The starting design is a nanobody that rests its CDR2 and CDR3 loops against the end of a helix, and the loop that follows it, on a mechanosensitive ion channel MscS C-terminal domain-containing protein. Every structure and binding outcome here is a computed prediction, with no experiment behind it.

The target sequence is: MEKRRIHFTFGVVYGTSTKKLKKILGIVKDIFNEIELADIDRVHFKEFGDFSLNFEVAYYIGTGDYNKYMDVQQEINFALKEQFEKEGIEFAYPTQTIFVNK

The starting nanobody is: EVQLLESGGGLVQPGGSLRLSCAASGRTDSIKGMGWFRQAPGKGREFVATIGWKLGITYYGDSVKGRFTISRDNSKNTAYLQMNSLRAEDTAVYYCAAALRPSIRWLGEGGYDYWGQGTQVTVSS

Predicted starting complex, target first:
Amino acid sequence: MEKRRIHFTFGVVYGTSTKKLKKILGIVKDIFNEIELADIDRVHFKEFGDFSLNFEVAYYIGTGDYNKYMDVQQEINFALKEQFEKEGIEFAYPTQTIFVNK
Amino acid sequence: EVQLLESGGGLVQPGGSLRLSCAASGRTDSIKGMGWFRQAPGKGREFVATIGWKLGITYYGDSVKGRFTISRDNSKNTAYLQMNSLRAEDTAVYYCAAALRPSIRWLGEGGYDYWGQGTQVTVSS
């Protein structure tokens, strides 16, 4: 079985505290500790985006089957979504600041 | 240094339910996950279900999906297996297992470090 390296990113809102940013690293590692077929390589708070604080995740997967890879990524995504809801961490969405004089 | 004690086995009619418990004692702070396996007469051990200890992520064997539910209570260091809609082919000795390592190996026996003595489940038709 040949391992393949998978890379993905996600972002959280700028209002996310530094403490929660550090907690995200642990949440991702905890998820990979419980996900079948996936072995985490790294997770980092990578960059400040236009409207998001961006994280990068790399992991190895023990299958070459695209459908099984997508199933694993889906489980990771569901776990991430669920843990963010539990911890009060908000995924980013495009934002604008509008000033209205009245 | 982890001891596992299964309970809740017994005799049940087809379509019935049983709930198995697996209480862990000893150095339980190192447990990463707990699982259930079963061995029918004349067969090898078959993976049944596993649950991650911190987050509760679960996996099930194909033969039990939709009928069995694994859960855990971290405060009691106990894993549970709720077995519904039991069939004759579910008859087996059910073993609890504890893993001290990450989940990549939890669907096979090799991923588990400690094992219980087993509890008999008999589904008579």
């Amino acid at each position: 079985m040949e391992k393949r390296r998978i890379h993905f990113t996600f972002g959280v809102v700028y209002g996310t505290s530094t403490k929660k940013l550090k907690k995200i690293l642990g949440i991702v590692k905890d998820i990979f500790n419980e996900i079948e077929l996936a072995d985490i390589d790294r997770v980092h708070f990578k960059e400040f985006g236009d409207f998001s604080l961006n994280f990068e995740v790399a992991y190895y997967i023990g299958t070459g089957d695209y459908n099984k890879y997508m199933d694993v990524q889906q489980e990771i995504n569901f776990a991430l979504k669920e843990q963010f809801e539990k911890e009060g961490i908000e995924f980013a969405y495009p934002t604008q600041t509008i000033f209205v004089n009245k | 240094e982890v001891q596992l004690l299964e309970s809740g086995g017994g005799l049940v009619q087809p379509g019935g339910s049983l709930r198995l418990s697996c209480a862990a004692s000893g150095r339980t702070d190192s447990i990463k996950g707990m699982g259930w396996f079963r061995q029918a007469p004349g067969k090898g051990r078959e993976f049944v279900a596993t649950i991650g200890w911190k987050l509760g992520i679960t996996y099930y064997g194909d033969s039990v999906k939709g009928r069995f539910t694994i859960s855990r209570d971290n405060s009691k260091n106990t894993a549970y297996l709720q077995m519904n809609s039991l069939r004759a082919e579910d008859t087996a000795v059910y073993y609890c297992a504890a893993a001290l390592r990450p989940s990549i190996r939890w669907l096979g026996e090799g991923g588990y470090d400690y094992w219980g003595q087993g509890t008999q489940v008999t589904v008579s038709s």

Residues are numbered sequentially along each chain, not by an antibody scheme. In CDR2, the backbone from K54 through L55 and G56 to I57 hydrogen-bonds to target E34. Binder K54 forms a salt bridge with target D30, L55 lies against target D30, I31 and E34, and I57 against target E34 and I35. Binder Y59 contacts target I35 and E36, bonding to the latter's backbone. In CDR3, P102 meets target N33, S103 bonds to the target backbone from N33 to I35, I104 touches target L37, and L107 touches target E36. Each trial mutates the best nanobody so far, called the reference.

Trial 1 changes S to K at position 103, and predicted binding is improved. The serine's side-chain hydrogen bonds go, but the main-chain bond to target N33 stays, and the lysine lies along target N33, E34 and E36. A long, positive side chain plausibly suits this acidic stretch. The variant becomes the reference.

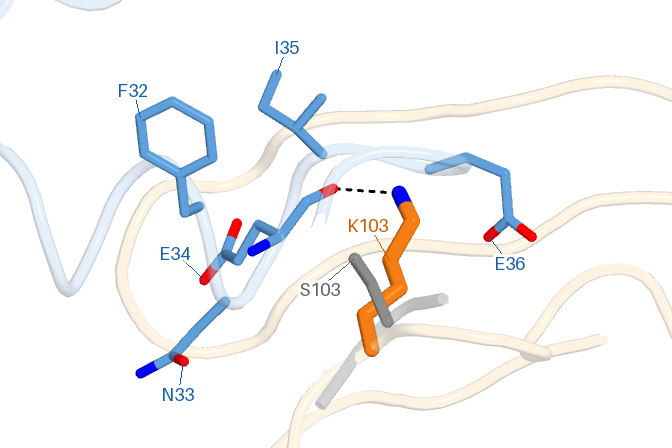
S to K at position 103 beside target F32 to E36, with the old side chain gray, the new one orange and target residues blue. Throughout, dashed lines are the polar contacts of just the one model drawn; the description keeps to bonds found in a majority of the models.

Trial 2 combines W to Y at position 106 with L to Y at position 107, leaving predicted binding about the same. Where the tryptophan only grazes the target, Y106 rests on target E34 and makes backbone-mediated hydrogen bonds with E34 and E36. Y107 meets target E36 as the leucine does. Binder R105 gains a salt bridge to target D39, but Y59 loses its packing, so gains and losses may cancel. Neither mutation is kept.

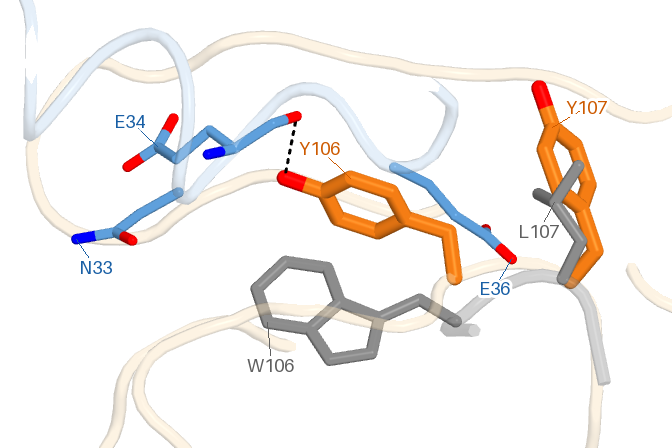
W to Y at position 106 and L to Y at position 107, with target N33, E34 and E36.

Trial 3, I to R at position 104 with W to R at position 106, gives a better predicted binder. R106 hydrogen-bonds to the backbone of target E34 and, through its own backbone, to target E36, while position 104 only brushes E36 before and after. Since Y106 makes similar bonds without a net gain, the added positive charge may be what helps, though neither arginine is tested alone. Both are carried forward.

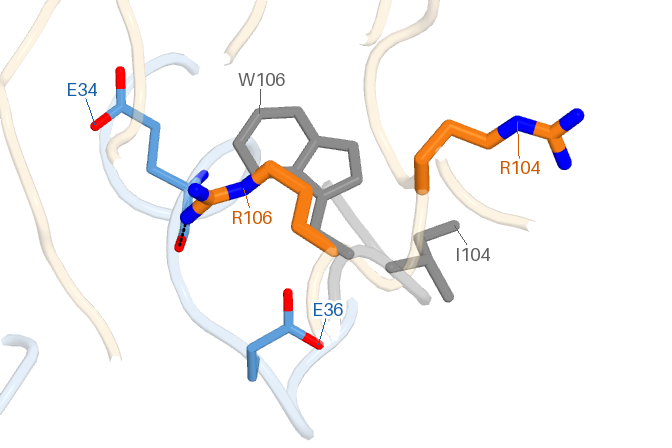
I to R at position 104 and W to R at position 106 near target E34 and E36, with the old binder laid onto the new pose.

In trial 4, L to F at position 55 leaves predicted binding essentially unchanged. The ring keeps the leucine's contacts and reaches target A79 and Q83, but binder K54 stops packing against target D30 and Y59 loses a hydrogen bond it now makes to target E75. The site seems to accept a larger hydrophobic group without rewarding it. The leucine stays.

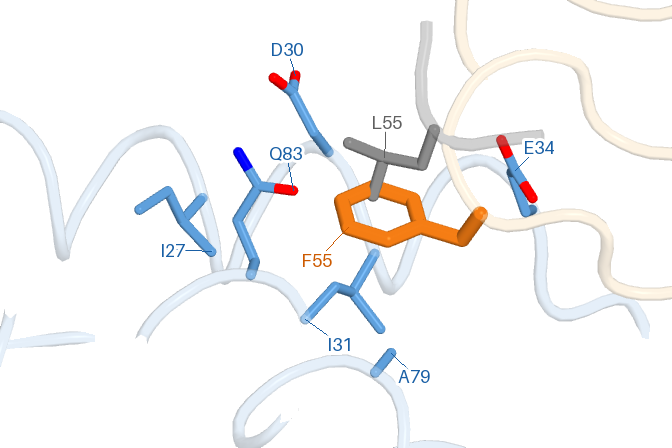
L to F at position 55 among target I27, D30, I31, E34, A79 and Q83.

Trial 5 changes K to S at position 54, and predicted binding is reduced. The backbone bond to target E34 survives, but the short, neutral serine neither lies against target D30 nor forms a salt bridge with it. That loss is the likely cause, and the reference keeps its lysine.

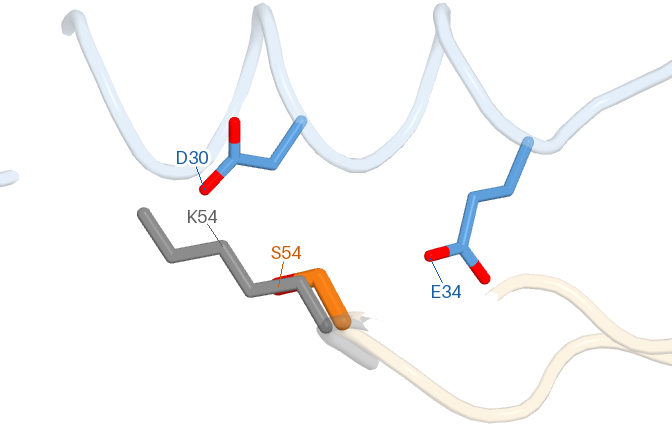
K to S at position 54, with target D30 and E34.

Trial 6, L to H at position 55, produces a far poorer predicted binder. Histidine still contacts target I31 and E34 and adds Q83, but loses D30. The contact change is modest for so large a drop, which suggests that a polar ring is costly against the hydrophobic side chain of target I31. The mutation is dropped.

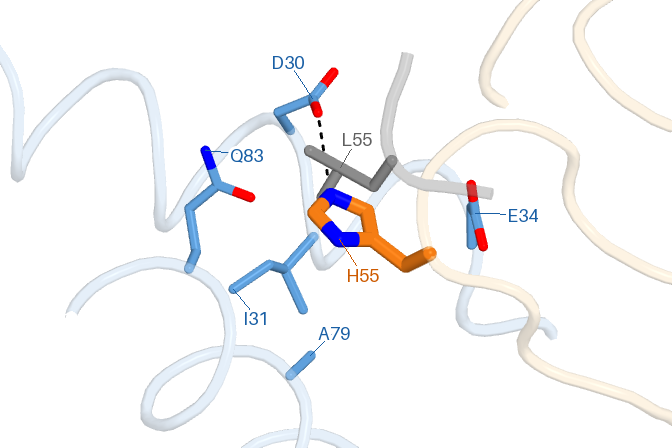
L to H at position 55, with target D30, I31, E34, A79 and Q83.

With K to P at position 103, trial 7 reduces predicted binding. In the current reference the lysine no longer holds a steady target contact, and proline just skims target N33 and E36, so contacts explain little. Lost charge or a constrained loop backbone could be responsible. K103 stays.

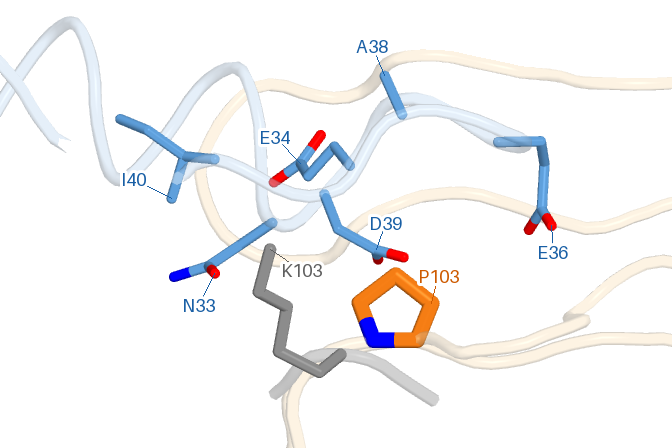
K to P at position 103, with target N33, E34, E36 and A38 to I40.

Trial 8 pairs G to R at position 52 with R to Y at position 104, and predicted binding is greatly reduced. The variant cannot be placed reliably, so there are no new contacts to read. Binder G52 sits at the edge of target E34, where an arginine might crowd CDR2, but removing the charge of R104 near target E36 could also matter. Both are discarded.

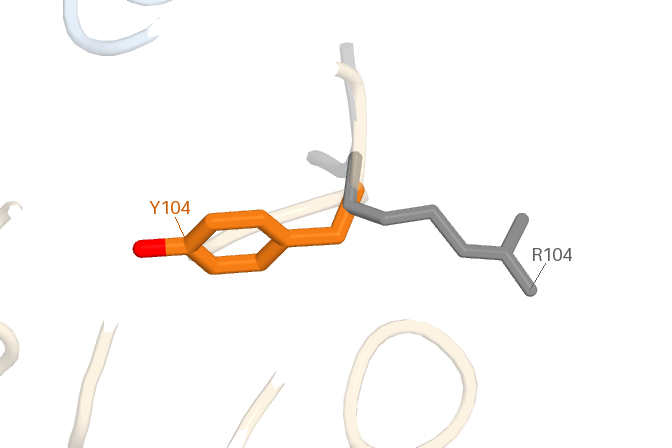
R to Y at position 104, with the variant laid onto the earlier design's pose and no target residue close enough to draw.

Trial 9, R to K at position 105, makes no real difference to predicted binding. Both side chains are positive and make only glancing contact with target E36, so the interface sees little change. The reference stands.

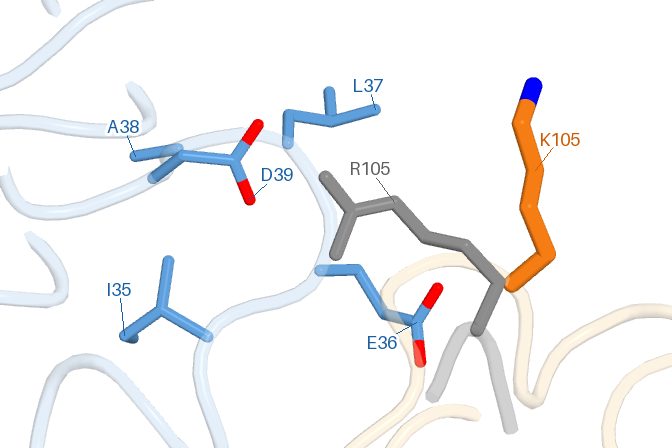
R to K at position 105, with target I35 to D39.

Trial 10 brings L to I at position 55 and L to S at position 100, and the result is a better predicted binder. Isoleucine retains the contacts with target D30, I31 and E34 and adds Q83, while position 100 has no lasting target contact either way. A snugger fit of the branched side chain is a reasonable guess, but the serine could act through the shape of CDR3. Both enter the reference.

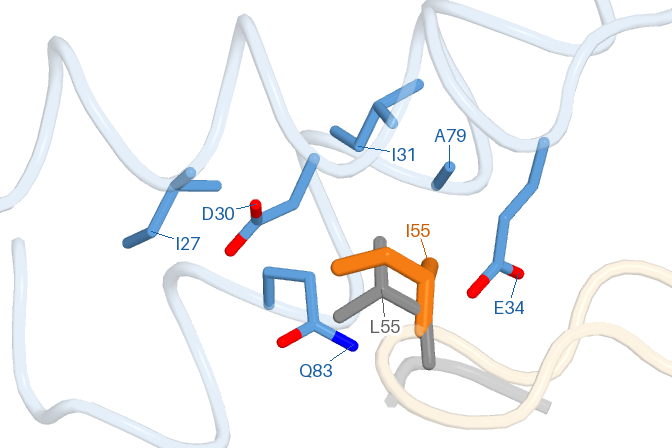
L to I at position 55 among target I27, D30, I31, E34, A79 and Q83.

In trial 11, G to Y at position 52 and Y to V at position 59 sharply reduce predicted binding. The new Y52 reaches target E34 and E36, but V59 gives up the old tyrosine's packing and hydrogen bonds with target E36 and E75. Binder W53 and R106 also lose bonds to target E34, and R106 its salt bridge to target E36. Either crowding or the missing ring could be to blame, and neither mutation is kept.

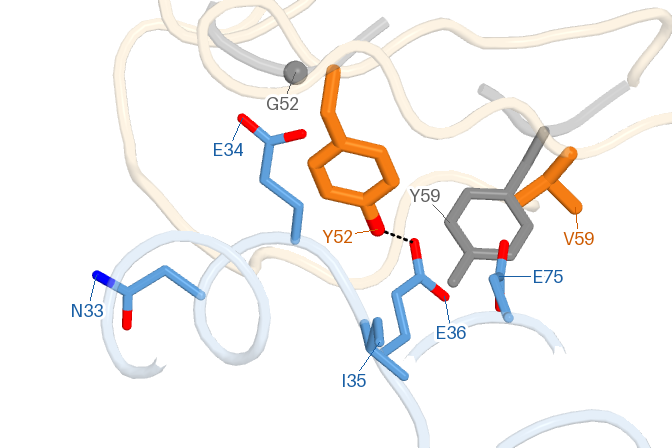
G to Y at position 52 and Y to V at position 59, with target N33 to E36 and E75.

Trial 12 changes K to R at position 32 in CDR1, and predicted binding holds level. The lysine is only marginally in touch with target E34, and the arginine finds no steady partner, so little seems at stake. The lysine remains.

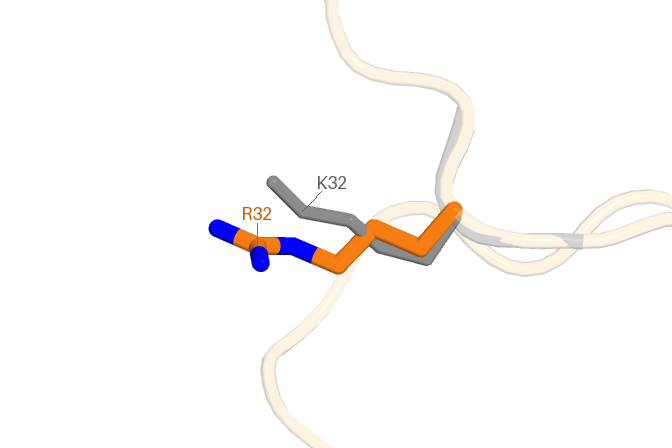
K to R at binder position 32, with no target residue close enough to draw.

Trial 13 makes two binder mutations, I to L at position 31 and G to E at position 108, with predicted binding about unchanged. Neither position engages the target before or after, which probably explains why even an added negative charge is tolerated. Neither is adopted.

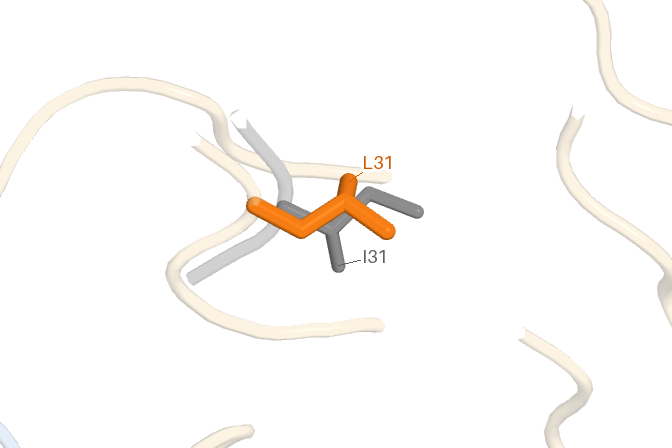
I to L at binder position 31, with no target residue within drawing range.

Trial 14, I to Y at position 57, yields a much poorer predicted binder. The tyrosine keeps the backbone bond to target E34 and the contact with I35, but its packing shifts from target E34 to E75, which binder Y59 no longer lies against. The bulky ring appears to compete with its neighbour for space. I57 stays.

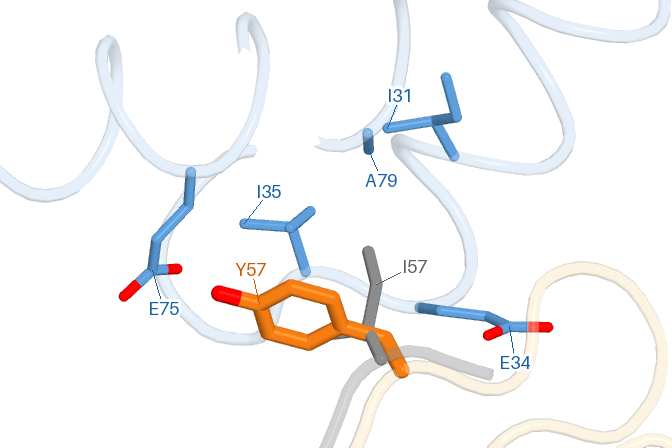
I to Y at position 57, with target I31, E34, I35, E75 and A79.

Trial 15 joins G to N at position 56 with Y to R at position 59, and predicted binding falls steeply. R59 forms a salt bridge with target E75 but lacks the tyrosine's hold on target E36. Binder positions 53, 54 and 56 all lose their backbone bonds to target E34, and new CDR3 contacts do not compensate. The CDR2 turn may need glycine's flexibility, although the two effects cannot be separated. The reference is retained.

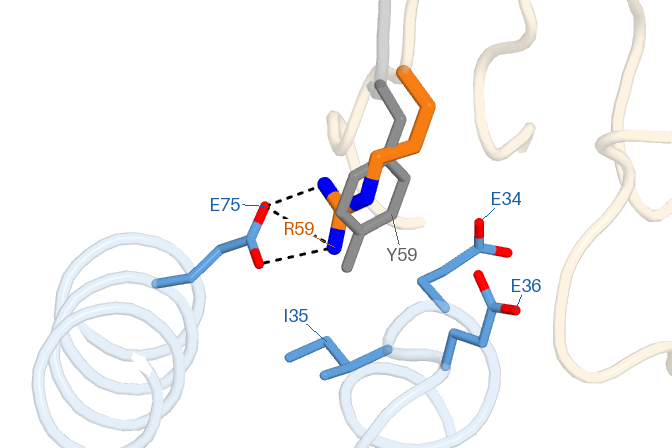
Y to R at position 59, with target E34, I35, E36 and E75.

In trial 16, E to Q at position 109 leaves predicted binding much as it is. Neither residue has a steady target contact, and new bonds from binder K103 to the backbone of target F32 and A38 bring no evident benefit. The glutamate stays.

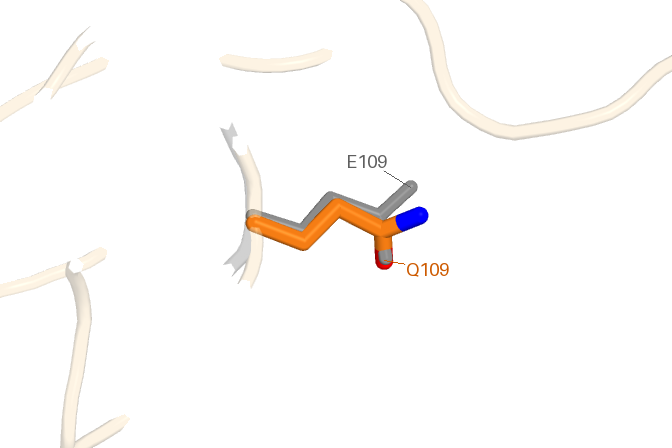
E to Q at position 109, with no target residue near enough to show.

Trial 17 changes I to H at position 55, giving a far poorer predicted binder. As in trial 6, histidine touches target I31, E34 and Q83 but not D30. Packing also lapses between binder K54 and target D30, and between binder Y59 and target E75. This again suggests a site that prefers a nonpolar group, and the isoleucine is kept.

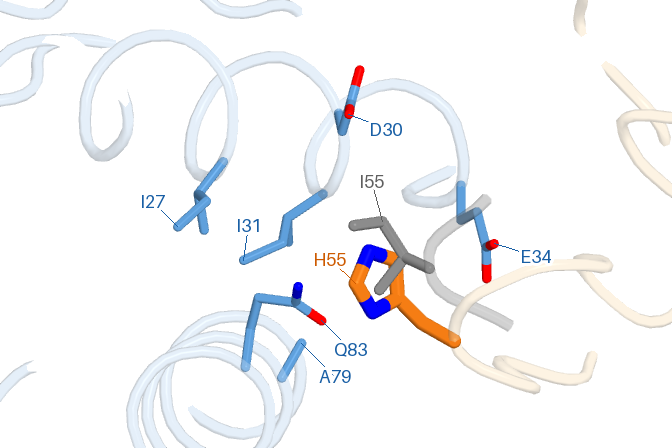
I to H at position 55 among target I27, D30, I31, E34, A79 and Q83.

Trial 18, R to D at position 105, has no appreciable effect on predicted binding. The aspartate puts a negative charge near target E36, which the arginine only brushes, while binder K103 gains bonds to the target backbone. The repulsion may be weak or offset by those bonds. The mutation is not carried forward.

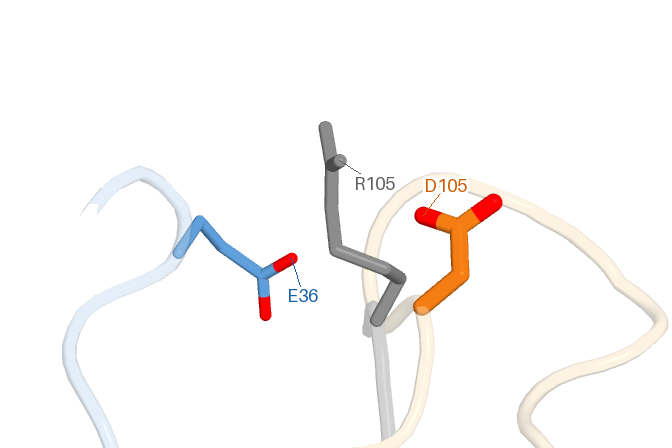
R to D at position 105, with target E36.

Trial 19 combines I to R at position 55 with L to Y at position 107, and predicted binding is greatly reduced. No dependable pose emerges. Because Y107 is tolerated near target E36 in trial 2, albeit in another background, suspicion falls on putting a charge where isoleucine covers target I31. Both mutations are dropped.

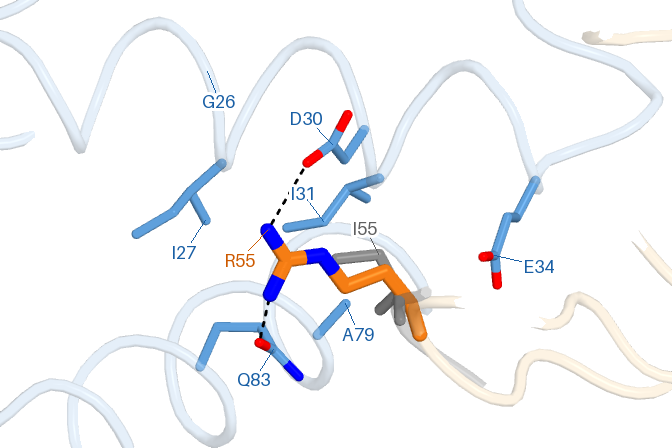
I to R at position 55, with target G26, I27, D30, I31, E34, A79 and Q83.

The best design is the one from trial 10, carrying I55, S100, K103, R104 and R106. It is a far better predicted binder than the start, with a moderately confident modelled interface.

Its sequence is: EVQLLESGGGLVQPGGSLRLSCAASGRTDSIKGMGWFRQAPGKGREFVATIGWKIGITYYGDSVKGRFTISRDNSKNTAYLQMNSLRAEDTAVYYCAAASRPKRRRLGEGGYDYWGQGTQVTVSS

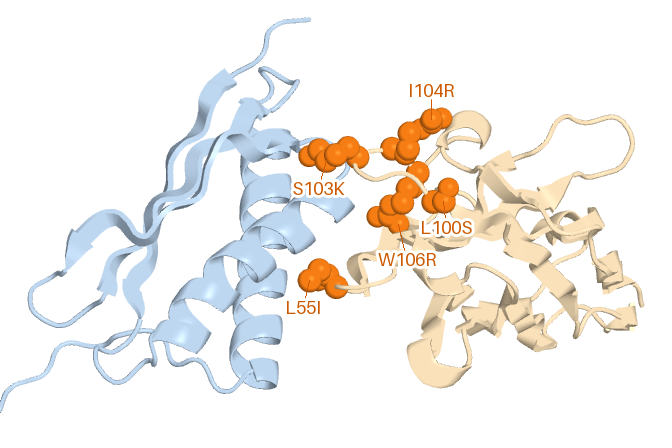
The final complex, with the target pale blue, the binder pale orange and side chains that differ from the start as orange spheres.

Against this target, the predictions favor a CDR2 whose backbone, from W53 to I57, cradles target E34. Around it they favor lysine at position 54 to pair with target D30, a hydrophobic residue at 55 against target I31, and the compact isoleucine over tyrosine at 57. Glycines at 52 and 56, and a tyrosine at 59 spanning target E36 and E75, look worth keeping, though that evidence comes only from paired mutations.

In CDR3 they favor positive side chains near the acidic target loop: lysine at 103 and the arginine pair at 104 and 106, with R106 bonding to target E34 and E36 and L107 resting alongside. Charge is not rewarded everywhere, since changing it at 105, 108 or 109 makes little predicted difference. The things to avoid are polar or charged residues at 55, loss of the lysine at 54, proline at 103, and extra bulk at 57 and probably at 52 and 56.